# Side-chain changes in a minibinder against a bacterial WLM domain-containing protein

The target was a bacterial WLM domain-containing protein, or possibly one domain of it: MDSYLLPMEIRDAEQYRMNLEAILQQHGDRPVHLLIVEDIHEWYETRSGGPRGNPPAMAIVDRESGSWGILLRRRIDADWVQSILSRIEFGGFWKTRQVLNTTEKFLEHLVLHELAHLQNDWGQERENNCDAWAFEKMGADAI

The starting design was a 64-residue minibinder: MIESYGRYSDEKENFFFQQVRIIADSPGLSREERIEALRELYAEFEDVLPPSDEEYLERFLERV

Modelled complex:
């Protein structure tokens, strides 16, 4: 098979900012700051003092103000997109590739997954719950 | 102070899930061969995955 079986990539998430902010406003209990950055590791490390990986998105809380934020990488290459889709499928959502079949749908799920962490106070042990929550908010069934 | 939720992803975890997809979709492997390969892959990477992923592995293998 040729290269068009390879998954999508996000070359500039800023192109989707208005849509993503609208989705966060629609489903969030409070305002969420969408922070589109080149490098989440660099952004987070300089402000938290702790090392983190460089994921494509990350839910954050400013403990002083209580403000909610979602960091989103401006660029997410195809290998990262495939890895994320595989992880979601691994968690039991077998129709993930059918539902998340456009850049817009992929990014919507990605930010809703992070919003699920904030809304429900779910840590890393609840990654599968965050994916289920995100699909529910999208009106999608990925089983 | 800025705090984060959820797990961070690293290159090893990213590689693991890329390999899961490659094995699960392999056109040259039987179902039993795909299951065996996935179990071997998981064993290699289990020290970098959350503990709950073992439960998901078994559920995933039922569908391979």
């Amino acid at each position: 098979m040729d290269s068009y079986l390879l998954p999508m990539e996000i070359r500039d998430a800023e192109q989707y900012r208005m849509n993503l902010e609208a989705i966060l406003q629609q489903h969030g209990d409070r305002p969420v700051h969408l922070l589109i950055v080149e490098d989440i590791h660099e952004w987070y490390e300089t402000r938290s003092g702790g090392p983190r990986g460089n994921p494509p998105a990350m839910a954050i809380v400013d403990r002083e103000s209580g403000s909610w934020g979602i960091l989103l990488r401006r660029r997410i290459d195809a290998d990262w997109v495939q890895s994320i889709l595989s992880r979601i499928e691994f968690g039991g959502f077998w129709k993930t590739r059918q539902v998340l079949n456009t850049t817009e749908k992929f990014l919507e799920h990605l930010v809703l997954h992070e919003l699920a962490h904030l809304q429900n106070d779910w840590g890393q042990e609840r990654e599968n719950n965050c994916d289920a929550w995100a699909f529910e908010k999208m009106g999608a069934d990925a089983i | 102070m800025i705090e984060s939720y959820g797990r961070y992803s690293d290159e090893k975890e990213n590689f693991f899930f890329q390999q899961v997809r490659i094995i699960a979709d392999s056109p040259g492997l039987s179902r039993e061969e795909r299951i065996e390969a996935l179990r071997e892959l998981y064993a290699e990477f289990e020290d970098v995955l959350p503990p709950s992923d073992e439960e998901y592995l078994e559920r995933f293998l039922e569908r391979v």

In the starting model, the binder's N-terminal strand paired with the target strand carrying Ala59 and Val61, beside target Tyr44 and Met58. The following loop reached target Trp80, while the binder's first and third helices lay against a largely helical surface including target Ser83, Arg87, Phe90, Trp94 and Arg97.

All structures and outcomes were computed rather than measured, with each change judged from its predicted interface. Every round altered the current lead, meaning the best design up to that point.

## Round 1: Leu57 to Val

Binder Leu57, which rested against target Phe90 from the third helix, became Val. The modelled interaction got weaker, and the starting design was kept. No reliable pose emerged, but the shorter, β-branched valine may have reached Phe90 less well or suited the helix poorly.

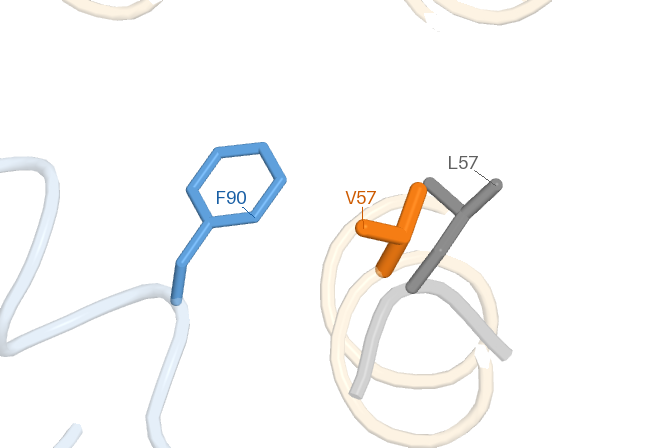
Leu57 to Val beside target Phe90, with the old side chain gray, the new one orange and the target blue. Only one of the repeated predictions is pictured each time, with dashes for its possible hydrogen bonds; a bond that most other predictions lack is treated as absent in the text.

## Round 2: Ser52 to Glu

Ser52, in the binder's third helix, had no consistent target contact and was changed to Glu. This was predicted to be advantageous, and the variant became the current lead. Glu52 only grazed target Glu125, while binder Asp25 gained a salt bridge with target Arg97. A glancing contact between two acids does not explain the gain, which may have been indirect.

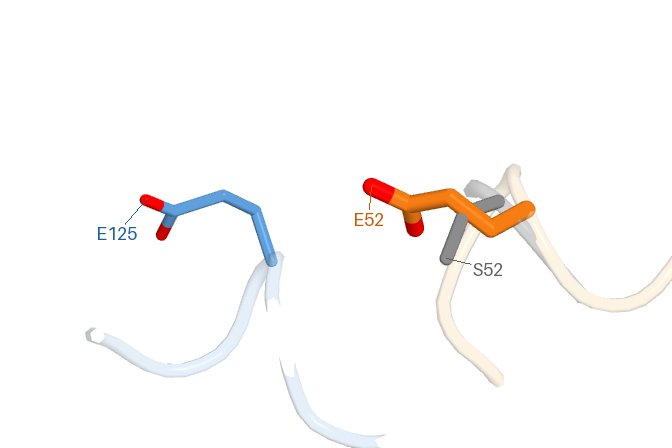
Ser52 to Glu, shown with target Glu125.

## Round 3: Phe17 to Met, Arg21 to Ala and Phe60 to Ile

Binder Phe17, lying against target Ser83, Ser86, Arg87 and Phe90, became Met. Binder Arg21, salt-bridged to target Glu89, became Ala, and binder Phe60, touching target Phe90 and Trp94, became Ile. Together they were predicted to be severely damaging. The binder could not be placed reliably, plausibly because two aromatic rings and a charge pair were removed, though no single change could be blamed.

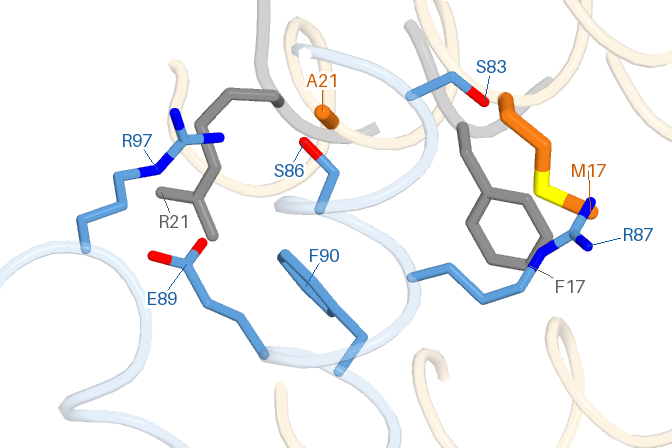
Phe17 to Met and Arg21 to Ala, with target Ser83, Ser86, Arg87, Glu89, Phe90 and Arg97.

## Round 4: Glu52 to Phe

Binder Glu52, at the fringe of target Glu125, was replaced by Phe. The modelled interaction became much weaker, and the pose was uncertain. An exposed position may suit polar Ser or Glu better than a large hydrophobic ring.

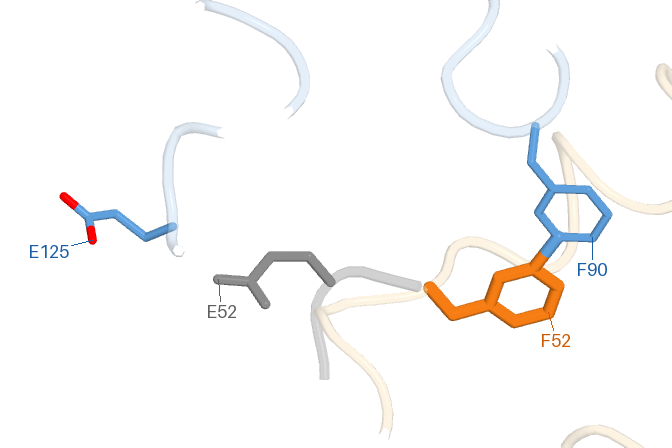
Glu52 to Phe, with target Phe90 and Glu125.

## Round 5: Ser4 to Asn, Gln18 to Asn and Tyr56 to Asp

Asn replaced both binder Ser4, which contacted target Tyr44 and Met58, and binder Gln18, which touched target Ser83. Asp replaced binder Tyr56, which lay against target Phe90, Gly91 and Asn128. The modelled interaction grew stronger, and all three changes were carried forward.

Asn4 kept only the Met58 contact, Asn18 hydrogen-bonded to the target backbone at Asp79 and Ser83, and Asp56 stayed against Phe90 while hydrogen-bonding to Asn128. Binder Asn14 also gained a hydrogen bond to Asp79. The added polar contacts probably helped, but the contributions could not be separated.

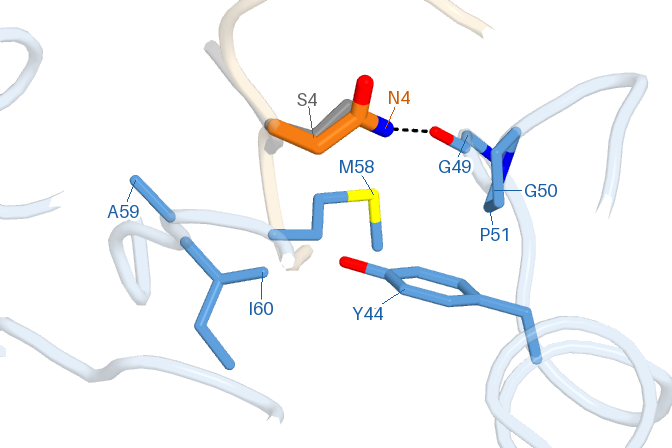
Ser4 to Asn, with target residues including Tyr44, Met58 and Ile60.

## Round 6: Asn4 to Phe

Asn4, on the binder strand next to target Met58, became Phe. The change was predicted to be tolerated but essentially neutral, so Asn stayed. Phe4 touched both Tyr44 and Met58 of the target, while binder Tyr5 and Arg7 lost contacts. Extra packing may have been offset by those losses.

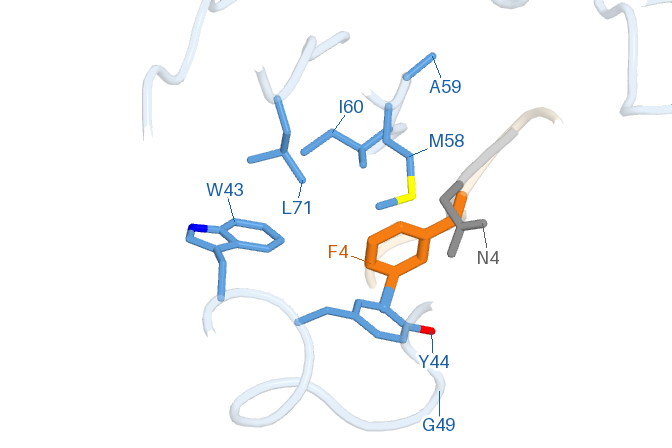
Asn4 to Phe, with target residues including Trp43, Tyr44 and Met58.

## Round 7: Arg21 to Asp

Binder Arg21, now hydrogen-bonded to target Gln82 and lying against the like-charged target Arg97, was changed to Asp. A far weaker modelled interaction resulted, with no dependable pose. Although an acid might have complemented Arg97, Asp probably lacked the reach of Arg and may have been repelled by target Glu89.

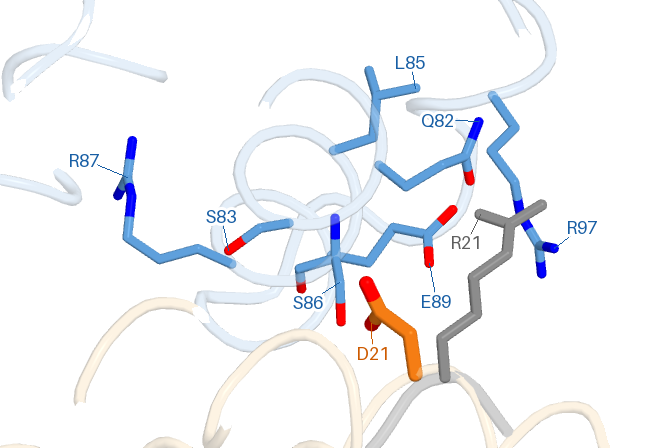
Arg21 to Asp laid onto the earlier design's pose, near target Gln82, Glu89 and Arg97.

## Round 8: Glu13 to Asp, Phe16 to Trp and Arg21 to Lys

In the binder's first helix, Glu13, which brushed target Ser83, became Asp, and Phe16, against target Phe90, became Trp. Binder Arg21, beside target Gln82 and Arg97, became Lys. The combination was predicted to be highly damaging and left the pose unresolved. Each change preserved chemical class, suggesting that size or hydrogen-bond geometry mattered at one or more of these positions.

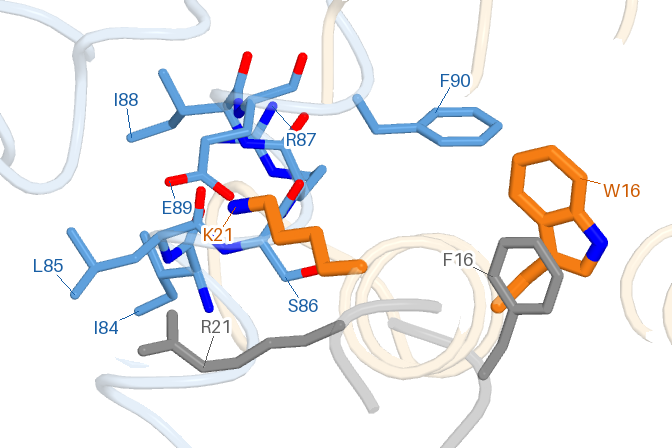
Arg21 to Lys and Phe16 to Trp laid onto the earlier design's pose, near target Ser86, Glu89 and Phe90.

## Round 9: Ser9 to Phe

Ser9, a binder loop residue touching target Trp80, was replaced by Phe. This strengthened the modelled interaction and gave a new current lead. The ring kept the Trp80 contact and also reached target Ser83, Ile84 and Arg87, apparently covering a partly hydrophobic patch that serine was too small to fill. Neighbouring binder Tyr8 gained hydrogen bonds to the target backbone at Arg52 and Gly53.

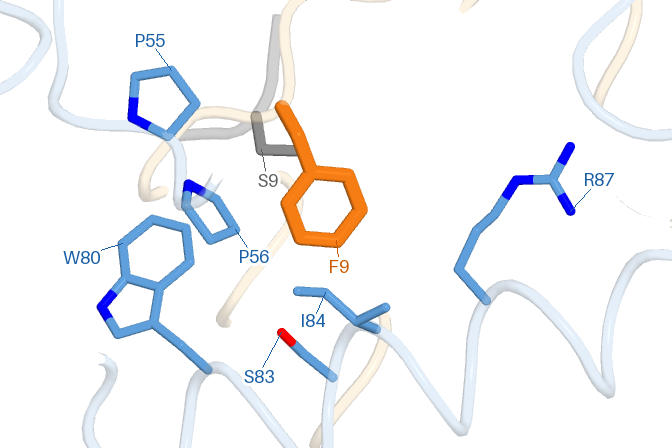
Ser9 to Phe, with target residues including Trp80, Ser83, Ile84 and Arg87.

## Round 10: Gly6 to Tyr

Gly6, just beyond the binder strand, made marginal contact with target His117, Gly123, Gln124 and Glu127. With Tyr in its place, the modelled interaction was much weaker. Tyr6 met target Pro51 and Met58 and made a backbone hydrogen bond to Gln124, but binder Ile2 and Tyr5 lost packing against target Asp62 and Val61, respectively. Glycine's small size or flexibility may have let the strand seat closely.

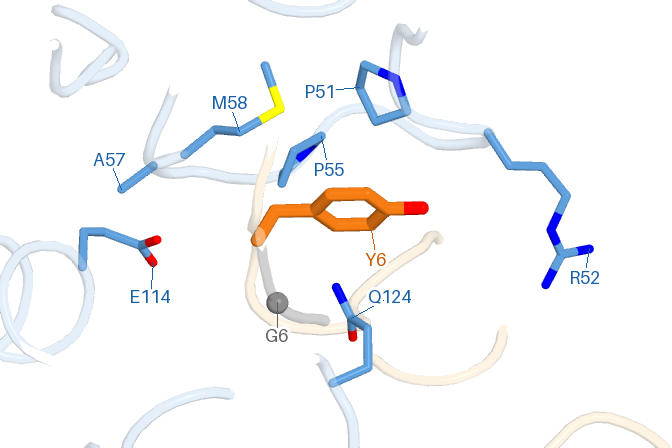
Gly6 to Tyr, with target residues including Pro51, Met58 and Gln124.

## Round 11: Phe9 to Leu

Binder Phe9, set among target Trp80, Ser83, Ile84 and Arg87, became Leu. The predicted damage was large. Leu9 retained the other partners but lost Trp80, and binder Arg7 lost its contacts with target Glu127. Hydrophobicity alone seemed insufficient, since spanning this patch probably took the broader aromatic ring.

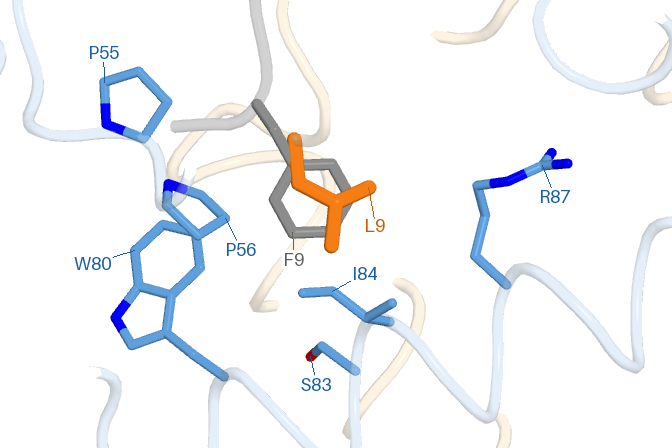
Phe9 to Leu, with target residues including Trp80, Ile84 and Arg87.

## Round 12: Arg63 to Met

Near the binder's C-terminus, Arg63 lay against target Trp94 and was changed to Met. The modelled interaction weakened. Met63 still touched Trp94, while binder Tyr8 lost its hydrogen bonds to the target backbone. A neutral side chain may have given up a cation–π attraction to the indole ring.

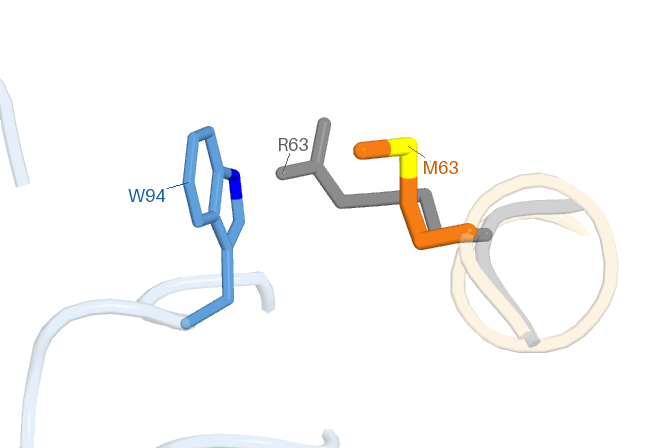
Arg63 to Met beside target Trp94.

## Round 13: Arg63 to Leu

The same binder arginine, against target Trp94, was next replaced by Leu. This too was predicted to be damaging. Leu63 maintained the contact, although binder Arg7 and Tyr8 lost some of theirs. That both hydrophobic replacements fell short suggested a role for arginine's charge or length.

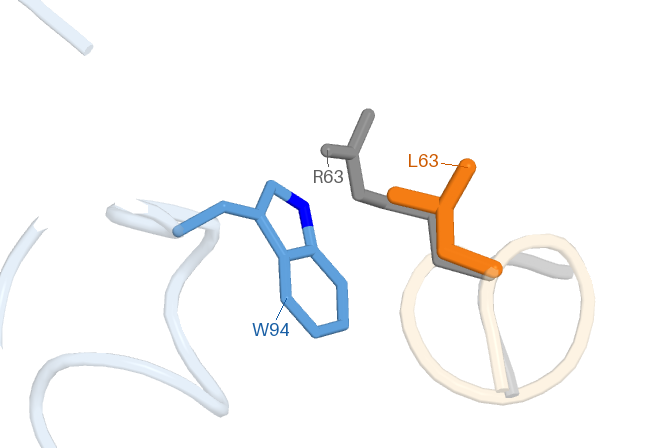
Arg63 to Leu beside target Trp94.

## Round 14: Asp25 to Leu

Binder Asp25, salt-bridged to target Arg97 from the first helix, became Leu. The result was a weaker modelled interaction. Leu25 found no lasting target partner, so the missing charge pair was the simplest explanation, although the binder loop also shed contacts.

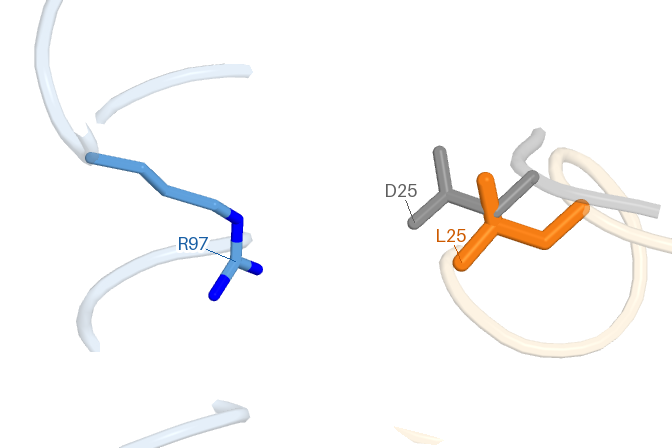
Asp25 to Leu, shown with target Arg97.

## Round 15: Asn18 to Asp

Binder Asn18 touched target Ser83 and hydrogen-bonded to the backbone of target Asp79. Changing it to Asp was predicted to be very damaging. Asp18 lost the hydrogen bond and only skimmed Ser83. Unlike an amide, a carboxylate cannot donate to a backbone carbonyl, and its charge was probably unwelcome near Asp79.

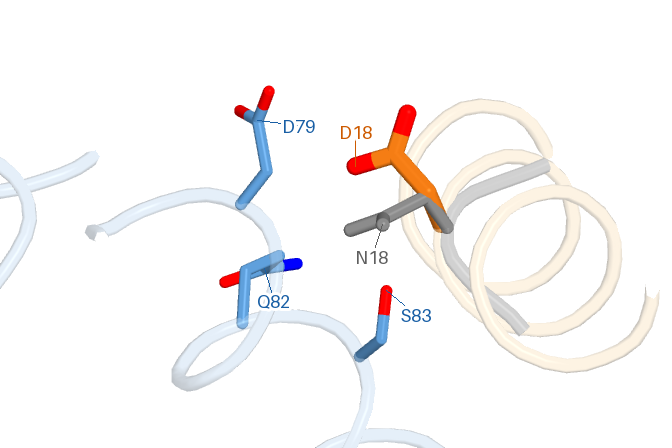
Asn18 to Asp, with target Asp79, Gln82 and Ser83.

## Round 16: Lys12 to Tyr

Lys12, in the binder's first helix and without a persistent target contact, became Tyr. The modelled interaction got weaker. Tyr12 had no regular partner either, so direct contacts did not explain the result, though binder Arg7 and Tyr8 lost some packing.

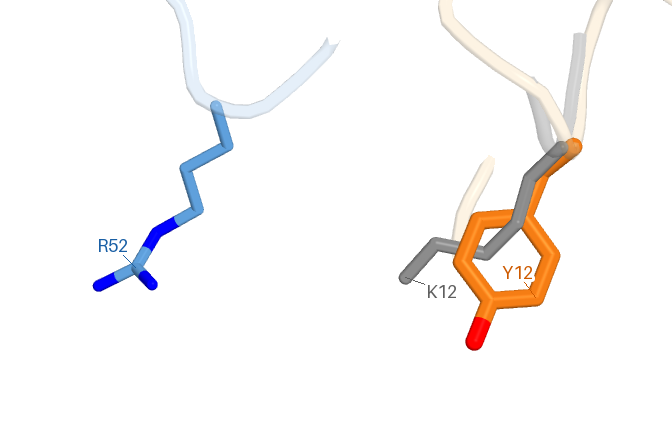
Lys12 to Tyr, shown with target Arg52.

## Round 17: Ile2 to Thr

Binder Ile2 nestled against target Tyr44, Ile60 and Asp62, with backbone hydrogen bonds to target Tyr44 and Ser48. Substituting Thr greatly weakened the modelled interaction, and no trustworthy pose remained. Threonine is also β-branched but is smaller and polar, suggesting that hydrophobic bulk anchored this end of the strand.

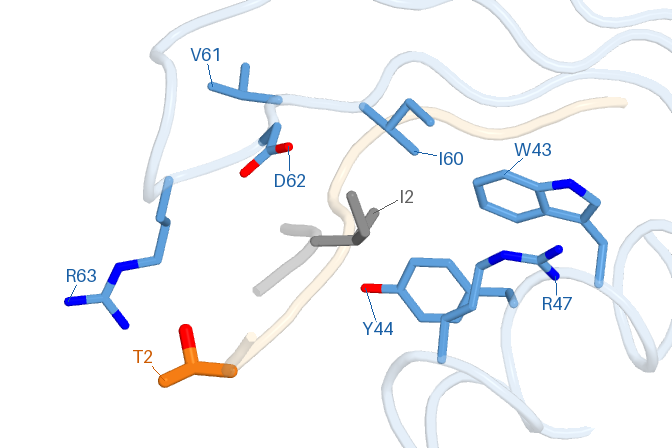
Ile2 to Thr laid onto the earlier design's pose, near target Tyr44, Ile60 and Asp62.

## Round 18: Phe9 to Lys, Glu11 to Ser and Leu57 to Ser

Binder Phe9, on the patch between target Trp80 and Arg87, became Lys. Ser replaced binder Glu11, which touched Trp80, and binder Leu57, which touched target Phe90. The set was predicted to be severely damaging, and the binder's placement was uncertain. Lost packing at binder positions 9 and 57 would fit the earlier single changes, but each share of the loss remained unknown.

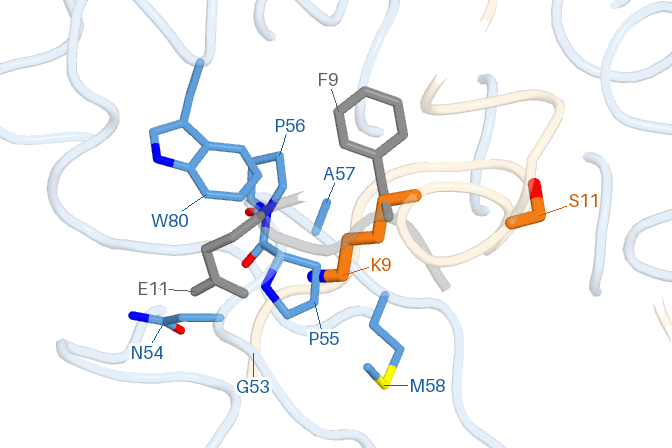
Phe9 to Lys and Glu11 to Ser laid onto the earlier design's pose, near target Pro55, Pro56 and Trp80.

## The final design and what the predictions favor

The best design overall was the one from round 9: MIENYGRYFDEKENFFFNQVRIIADSPGLSREERIEALRELYAEFEDVLPPEDEEDLERFLERV

It carried Ser4 to Asn, Ser9 to Phe, Gln18 to Asn, Ser52 to Glu and Tyr56 to Asp. Its interface was predicted with confidence, and its modelled interaction was far stronger than that of the starting design.

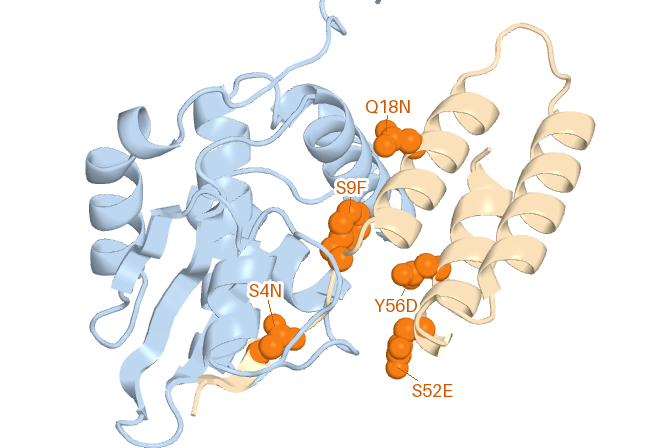
The final complex, with the target pale blue, the binder pale orange and side chains that differ from the start as orange spheres.

The predictions favor a binder strand paired with the target's strand, with hydrophobic Ile2 against target Tyr44 and Ile60 and a glycine at binder position 6. Binder position 4 is more permissive, accepting Asn or Phe. In the binder loop, they favor aromatic Phe9 spanning target Trp80, Ile84 and Arg87.

On the binder's first helix, the preferred residues are a hydrogen-bond donor at 18 for the target Asp79 backbone, Arg at 21 near target Glu89, and an acid at 25 for target Arg97. On its third helix, they are Glu at 52, Leu at 57 against target Phe90, and Arg at 63 against target Trp94. Binder Phe17, Asp56 and Phe60 also surround Phe90, although none was tested alone.

The predictions disfavor shrinking the binder's hydrophobic side chains at 2, 9 and 57, placing Asp at 18 or 21, and trading the charges at 25 and 63 for hydrophobic groups. They also argue against aromatic rings at 6, 12 and 52, where the binder had little target contact to build on.